# Editing an antibody Fv against a SnoaL-like domain-containing protein

The target is a SnoaL-like domain-containing protein: MSLEQNKNRAIAFYEMAYNGNPKKAIENFVGKEYIQHNPHVEDGTLGFINYFERMHAEYPNKSIEFVRCIAEGDLVALHTHQTWPDQDEYVTMDFFKFDDNGKICEHWDVIQQISKVSKNLNTMY

The starting Fv, numbered sequentially along each chain, is: VH: QVQLVQSGAEVKKPGASVKVSCKAFGYKVTIGYIHWVRQAPGQGLEWVGWIHFKIGVTNYAQKFQGRVTMTRDTSISTAYMELSRLRSDDTAVYYCARQQSIIGPLDIWGQGTMVTVSS VL: DIQMTQSPSSVSASVGDRVTIACRASESISNYLNWYQQRPGKAPQLLIYAARNLQSGVPSRFSGSGSGTDFTLTINSLQPEDFATYYCQQSISLPTTFGGGTKLEIK

The two are predicted to dock like this:
Amino acid sequence: MSLEQNKNRAIAFYEMAYNGNPKKAIENFVGKEYIQHNPHVEDGTLGFINYFERMHAEYPNKSIEFVRCIAEGDLVALHTHQTWPDQDEYVTMDFFKFDDNGKICEHWDVIQQISKVSKNLNTMY
Amino acid sequence: QVQLVQSGAEVKKPGASVKVSCKAFGYKVTIGYIHWVRQAPGQGLEWVGWIHFKIGVTNYAQKFQGRVTMTRDTSISTAYMELSRLRSDDTAVYYCARQQSIIGPLDIWGQGTMVTVSS
Amino acid sequence: DIQMTQSPSSVSASVGDRVTIACRASESISNYLNWYQQRPGKAPQLLIYAARNLQSGVPSRFSGSGSGTDFTLTINSLQPEDFATYYCQQSISLPTTFGGGTKLEIK
């Protein structure tokens, strides 16, 4: 599968889930298994769906912006900037692994709250 | 006023290339996608592909793979579609259209660019 | 790819008539179905999004309904400016796909 195709699949997958459609995101982009490494999310496709459905029900007005995307081998890395109600902001780094059929099968992330104080004049995104 | 303004009509010979521009006004283009959709005379709408404006990742219809290149220049809020090795059945009006979310509609369309391919 | 089938391919109607246009998806697309109006010589314009929501500026005589695989666009009390071609489009699956169009002509 081409690296460009894996990039567009990862972006579409994450955006679809984040905007309240995790079931469709799973249907469109995930194969047999979905292995989750975020300790706040239950493993598997059901865990993913439950997490994003709860998040959307509680925070329907959250937003996501894709900042950077790179791909190599069977991995895509996404850099996102997320804004939550009451002005909480986060950056994330997410890795998605793809199987031989171009389906997402595994996910890792790190999430960092954006600091209001910085030693430089640059954003965290 | 939110709008997309496309470059003017083009007449090309078979084998040439064409590059159509699509400039955005009245909104921040850092979120979302620009789609390209074409319409041959008397025919329906045919999707060519999209580009994510901020990060430049593209998705092309299989029919156009290898002949189409979509790019953008974020500094002037402009997207481009280049179609190479033109043939007569590429004669169509080419539209750009905005999508603000991957599941959302094409809510703003450019005026269209007629590309005529003739000997 | 999801196939979008529109019916009828053309309709003849008079000003004041009620017209219904159907769009069918080859698999469920939930409510991610959009309708576009294209007047002769003009670009398409968004009419309805997410099956039933009118885009800003669209007259209330237009309405959309359906979910899953079967969708309907209804135009109540046709006006002269409504004679155009109408396209449905699904936006949940990649690649996005359009119906073949329904041409609405004056009788």

All structures and outcomes here are computed predictions rather than laboratory measurements.

## H:I55W

Does the H:I55W variant gain or lose affinity? It is predicted to lose a great deal.

In CDR-H2, H:I55 rests against the target's I11, F66 and V67 (H: and L: mark the binder's heavy and light chains; target residues have no prefix). Tryptophan leaves no reliable binding pose, suggesting that this hydrophobic patch has little spare room.

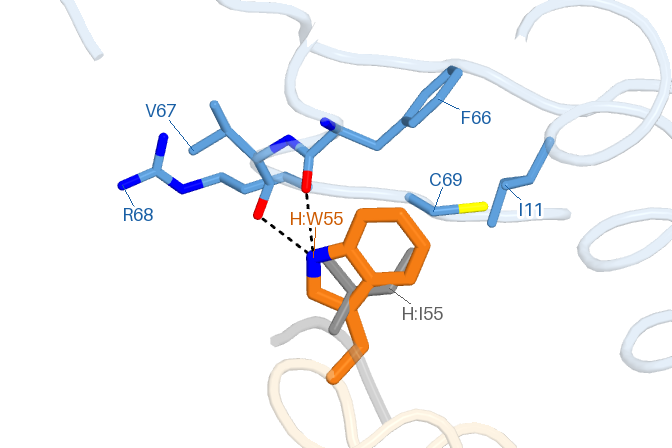
H:I55W beside I11, F66, V67, R68 and C69, with the old side chain gray, the new one orange and target residues blue. Each close-up shows one of several predicted models, with close polar atoms joined by dashes; some don't hold up in repeat predictions, and the text doesn't count them.

## H:Y33F, L:S93T and L:L94K

Do H:Y33F, L:S93T and L:L94K favour or disfavour binding? They strongly disfavour it in the model.

Beforehand, H:Y33 hydrogen-bonds to E15, L:S93 grazes N28 and L:L94 lies against F29. The variant cannot be placed with confidence. Losing the tyrosine hydroxyl or putting a charge beside F29 could be responsible, but neither is tested alone.

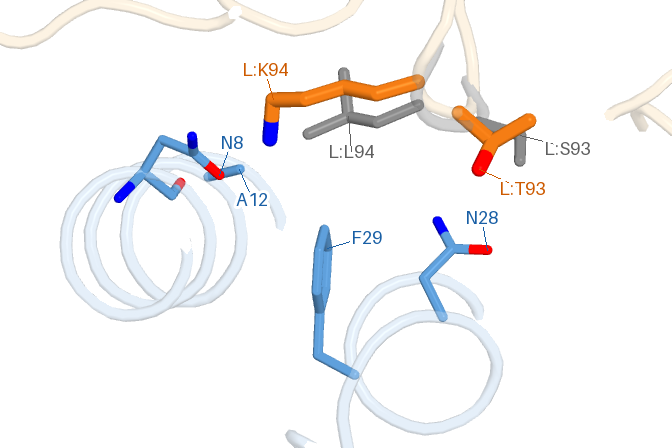
L:L94K and L:S93T overlaid on the earlier pose, near N8, A12, N28 and F29.

## L:I92V

How is binding affected by L:I92V? Positively, the prediction says, and this becomes the working design.

The shorter CDR-L3 side chain gives up M16 but keeps its K24 contact and backbone hydrogen bond to N28. Elsewhere, H:V57 picks up C69, so the trim may let the Fv settle a little differently.

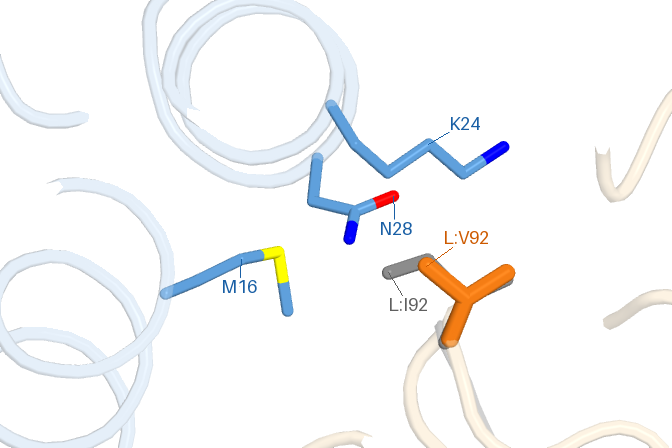
L:I92V with M16, K24 and N28.

## H:I103L

Would the Fv bind better or worse after H:I103L? Much worse, according to the model.

H:I103 in CDR-H3 leans on M16, and with leucine no convincing complex emerges. Both side chains are hydrophobic and the same size, so the position of the branch probably matters.

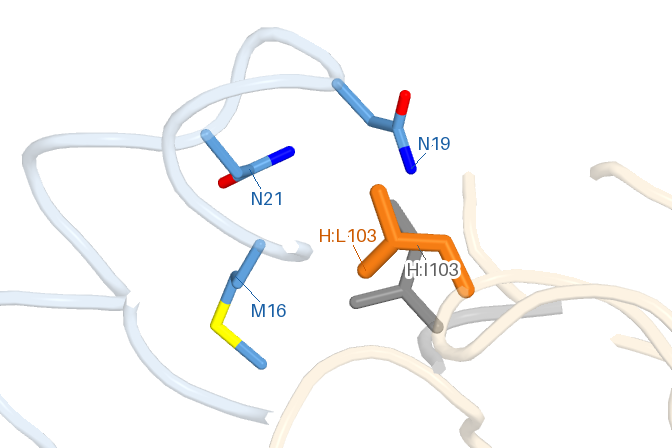
H:I103L with M16, N19 and N21.

## H:W50L

Is affinity gained or lost with H:W50L? Predicted affinity falls sharply.

The CDR-H2 tryptophan lies against N8, whereas the leucine variant finds no dependable pose. The broad ring may supply a surface, or support for nearby loops, that leucine cannot.

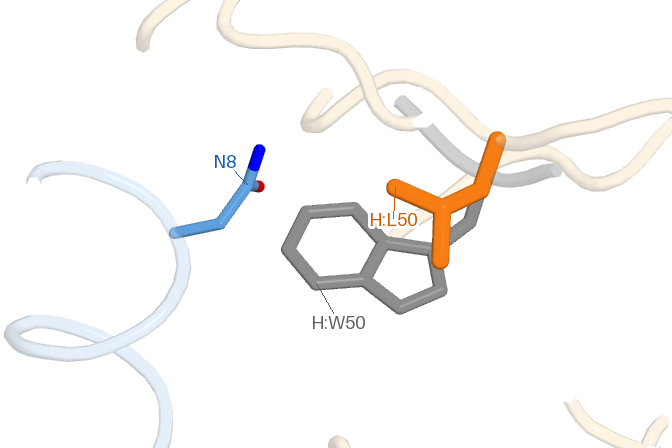
H:W50L beside N8.

## H:I55V, H:L106F and L:S30D

Is binding favoured or disfavoured by H:I55V, H:L106F and L:S30D? It is predicted to be favoured, and all three join the working design.

H:V55 releases I11 while holding F66 and V67. H:106 in CDR-H3 has no lasting target contact before or after. In CDR-L1, L:D30 just reaches K24, where serine made no steady contact. Charge attraction may help, although the credit cannot be divided among the edits.

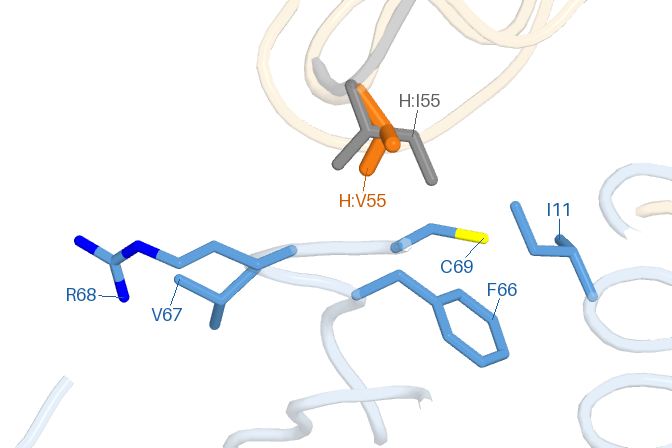
H:I55V with I11, F66, V67, R68 and C69.

## H:W50Q, H:H52V and L:I29W

What do H:W50Q, H:H52V and L:I29W do to binding? The computed effect is strongly negative.

H:W50 covers N8, while H:H52 only brushes I11 and F66, and L:I29 skims K24. The variant's placement is too uncertain to read new contacts. Removing the H:W50 ring again is a plausible cause, but the other edits may contribute.

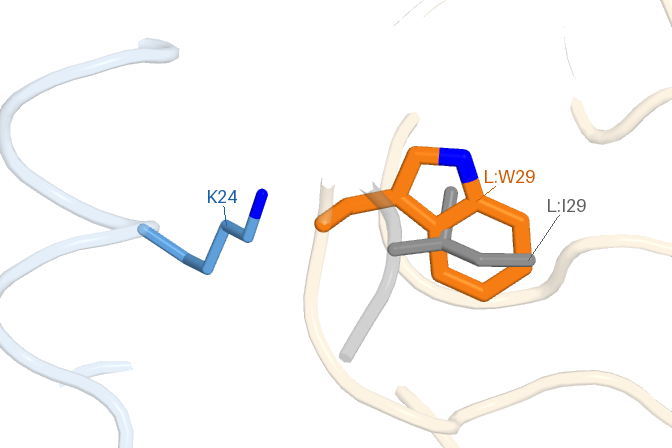
L:I29W overlaid on the earlier pose, near K24.

## H:Q99G and L:P95N

Should we expect better or worse binding after H:Q99G and L:P95N? Far better, by prediction, and both enter the working design.

Neither position, in CDR-H3 and CDR-L3 respectively, steadily touches the target before or after. Elsewhere, H:K28 gains a salt bridge to E65, H:K54 meets V67 and L:Y32 meets K24, while L:S28 loses a backbone hydrogen bond to K24. Adding glycine and removing proline both loosen a backbone, so the loops may seat their neighbours better.

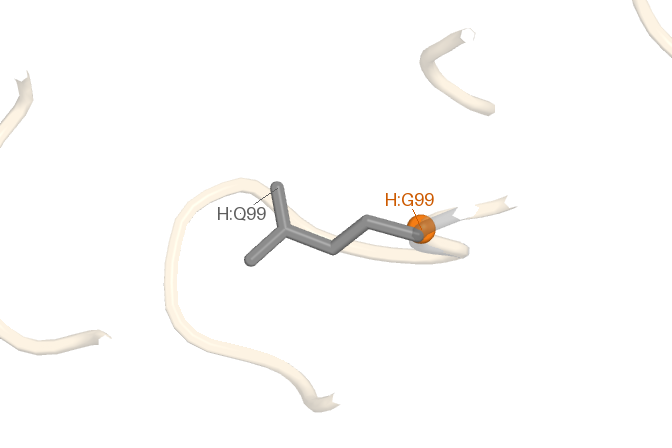
H:Q99G, with no target residue near enough to draw.

## H:K54R

Does H:K54R raise or lower affinity? Neither; predicted affinity is about the same, and lysine stays.

Arginine keeps this CDR-H2 position's V67 contact and adds a salt bridge to E65. That may be worth little because H:K28 and H:T30 already engage the same carboxylate.

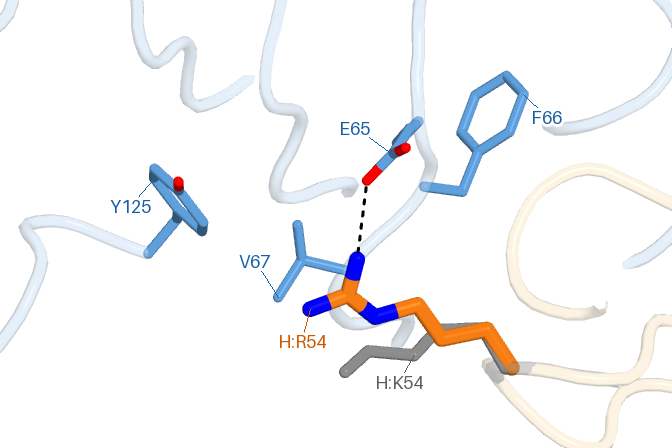
H:K54R with E65, F66, V67 and Y125.

## H:T30Y, H:K54L and H:I103E

Do H:T30Y, H:K54L and H:I103E help or hinder binding? They are predicted to hinder it severely.

Tyrosine forfeits the H:T30 hydrogen bond to E65, and H:L54 lies against E65 instead of V67. H:E103 still touches M16 and trades packing against N21 for a hydrogen bond. The H:K28 salt bridge disappears, as do the contacts of H:I102 with M16 and L:Y32 with K24. Depriving E65 of polar partners and placing a charge by M16 could both be costly.

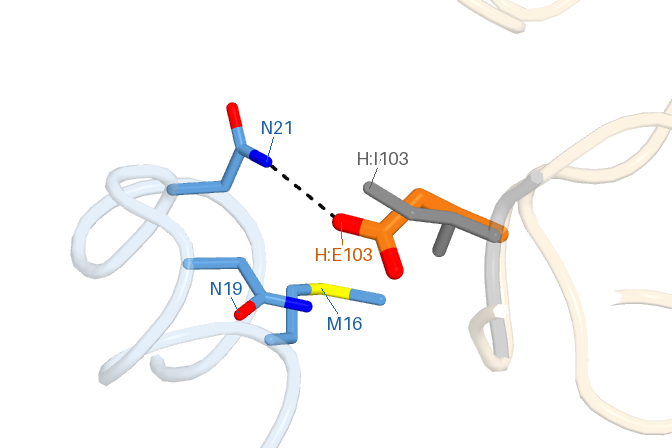
H:I103E with M16, N19 and N21.

## H:Y33R, H:K54W and H:I102R

How does binding respond to H:Y33R, H:K54W and H:I102R? Very negatively, in the model.

In the working design, H:Y33 and H:I102 both hydrogen-bond to E15, H:I102 also covers A12 and M16, and H:K54 touches V67. The variant yields no trustworthy pose. Arginine might seem a natural partner for E15, but two long, charged side chains may fit poorly here, and the tryptophan's share is unknown.

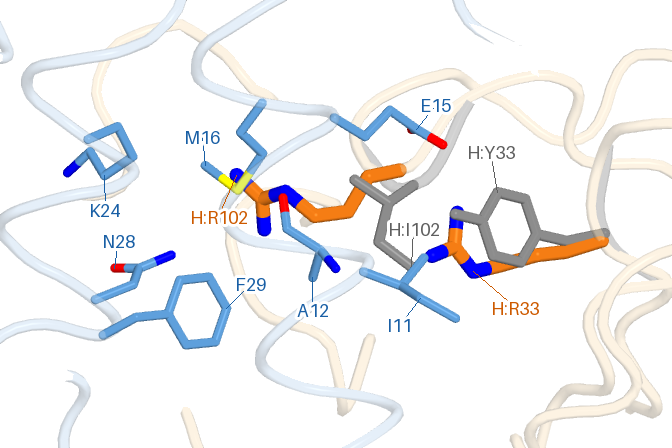
H:I102R and H:Y33R overlaid on the earlier pose, near residues including A12, E15 and M16.

## H:H52M, H:V57R and H:S101Y

Would binding be better or worse with H:H52M, H:V57R and H:S101Y? Far worse, the model suggests.

The Fv adopts a different pose. H:R57 exchanges valine's contacts with K7, N8, I11 and C69 for a hydrogen bond to the F66 backbone, and H:M52 loses histidine's light touch on the target. Where serine grazed E15, H:Y101 presses against E15 and M16 and hydrogen-bonds to N21. These additions apparently cannot replace the earlier CDR-H2 fit.

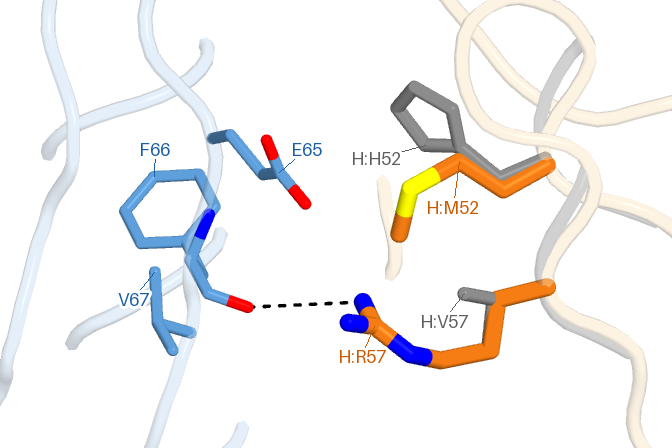
H:V57R and H:H52M near E65, F66 and V67, with the old binder overlaid on the new pose.

## H:I102T

Does the H:I102T variant gain or lose affinity? It is expected to lose affinity.

Threonine preserves the A12 contact and the backbone hydrogen bond to E15, but no longer packs against E15 or M16. This CDR-H3 site seems to need isoleucine's larger nonpolar surface.

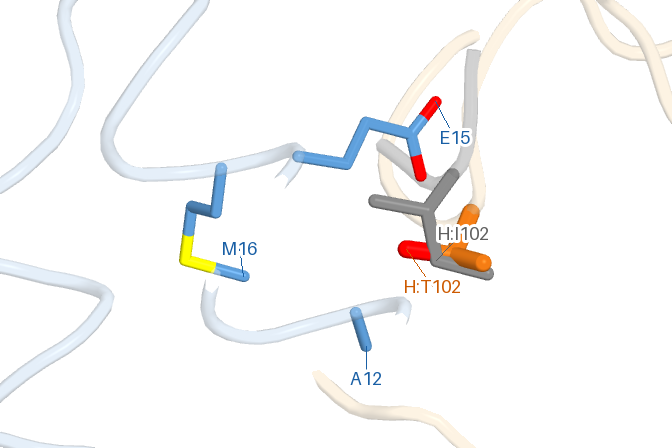
H:I102T with A12, E15 and M16.

## H:I31M

Does H:I31M favour or disfavour binding? It does neither in the prediction, so isoleucine stays.

H:I31 in CDR-H1 skims I64 and E65, and methionine settles more fully against E65. A nonpolar side chain probably earns little from a charged neighbour.

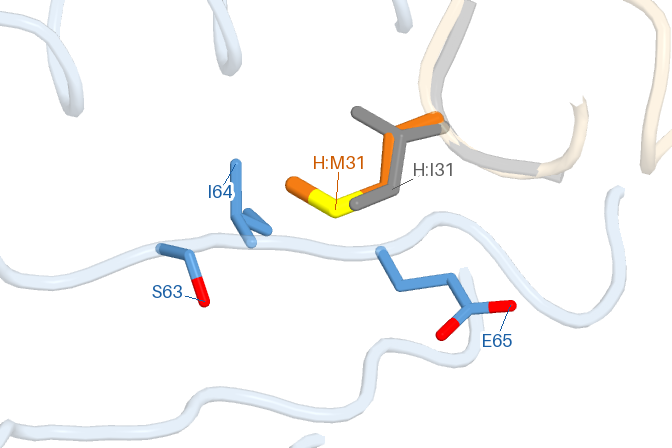
H:I31M with S63, I64 and E65.

## H:H52F

How is binding affected by H:H52F? Modelled binding suffers greatly.

Histidine brushes I11 and F66. Phenylalanine makes firmer contact with F66, but H:T30 loses its hydrogen bond to E65 and H:I103 loses N21. The larger, nonpolar ring may nudge other loops out of position.

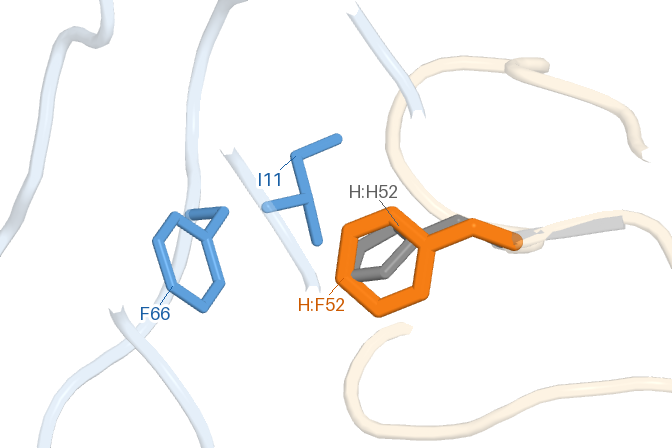
H:H52F with I11 and F66.

## H:T30K, L:Y32D and L:L94I

Would the Fv bind better or worse after H:T30K, L:Y32D and L:L94I? Worse, by prediction.

H:K30 only grazes E65, where threonine formed a hydrogen bond. L:D32 forms a salt bridge with K24 but gives up tyrosine's packing and its hydrogen bond to N21. L:I94 shifts from R9 and F29 to N8 and A12. Although L:D30 gains contact with K24, the H:K28 salt bridge and the L:V92 bond to N28 vanish. Together, the losses appear to outweigh the new charge pair.

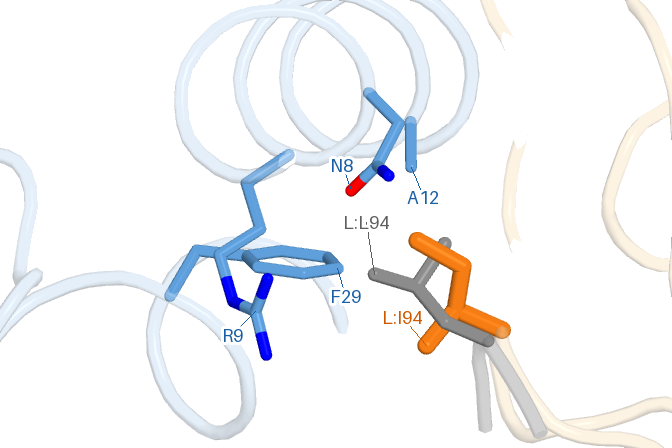
L:L94I with N8, R9, A12 and F29.

## What this target wants

The best design carries H:I55V, H:Q99G, H:L106F, L:S30D, L:I92V and L:P95N. It has a confidently modelled interface and is predicted to bind far better than the start.

Its sequence is: VH: QVQLVQSGAEVKKPGASVKVSCKAFGYKVTIGYIHWVRQAPGQGLEWVGWIHFKVGVTNYAQKFQGRVTMTRDTSISTAYMELSRLRSDDTAVYYCARGQSIIGPFDIWGQGTMVTVSS VL: DIQMTQSPSSVSASVGDRVTIACRASESIDNYLNWYQQRPGKAPQLLIYAARNLQSGVPSRFSGSGSGTDFTLTINSLQPEDFATYYCQQSVSLNTTFGGGTKLEIK

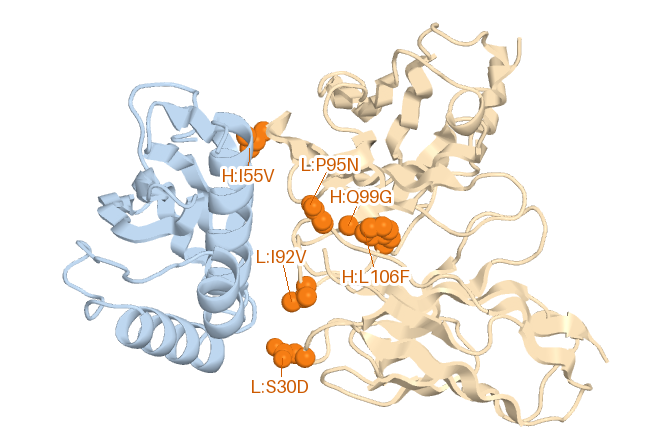
The final complex, with the target pale blue, the binder pale orange and side chains that differ from the start as orange spheres.

The predictions favour compact hydrophobic residues in CDR-H2, with H:V55 against F66 and C69, and H:V57 against K7, N8, I11 and C69. They also favour keeping histidine at H:52 and the H:W50 ring on N8, beside the H:T58 hydrogen bonds to E4 and N8. In CDR-H3 they prefer isoleucine at both H:102 and H:103, around M16. In CDR-L3, a small L:V92 sits by K24 and N28, and L:L94 covers R9 and F29.

Polar partners complete the favoured interface: H:Y33 for E15, H:K28 and H:T30 for E65, L:Y32 for N21, and L:D30 for K24. Positions outside the contact surface matter too, since the largest predicted gain comes from H:G99 and L:N95 together.

Arginine at H:54 and methionine at H:31 are tolerated without benefit. The predictions argue against large nonpolar rings at H:52 or H:55 and, less certainly because those edits come in groups, against charges at H:57, H:102, H:103 or L:94. An added contact seldom pays when established ones are lost.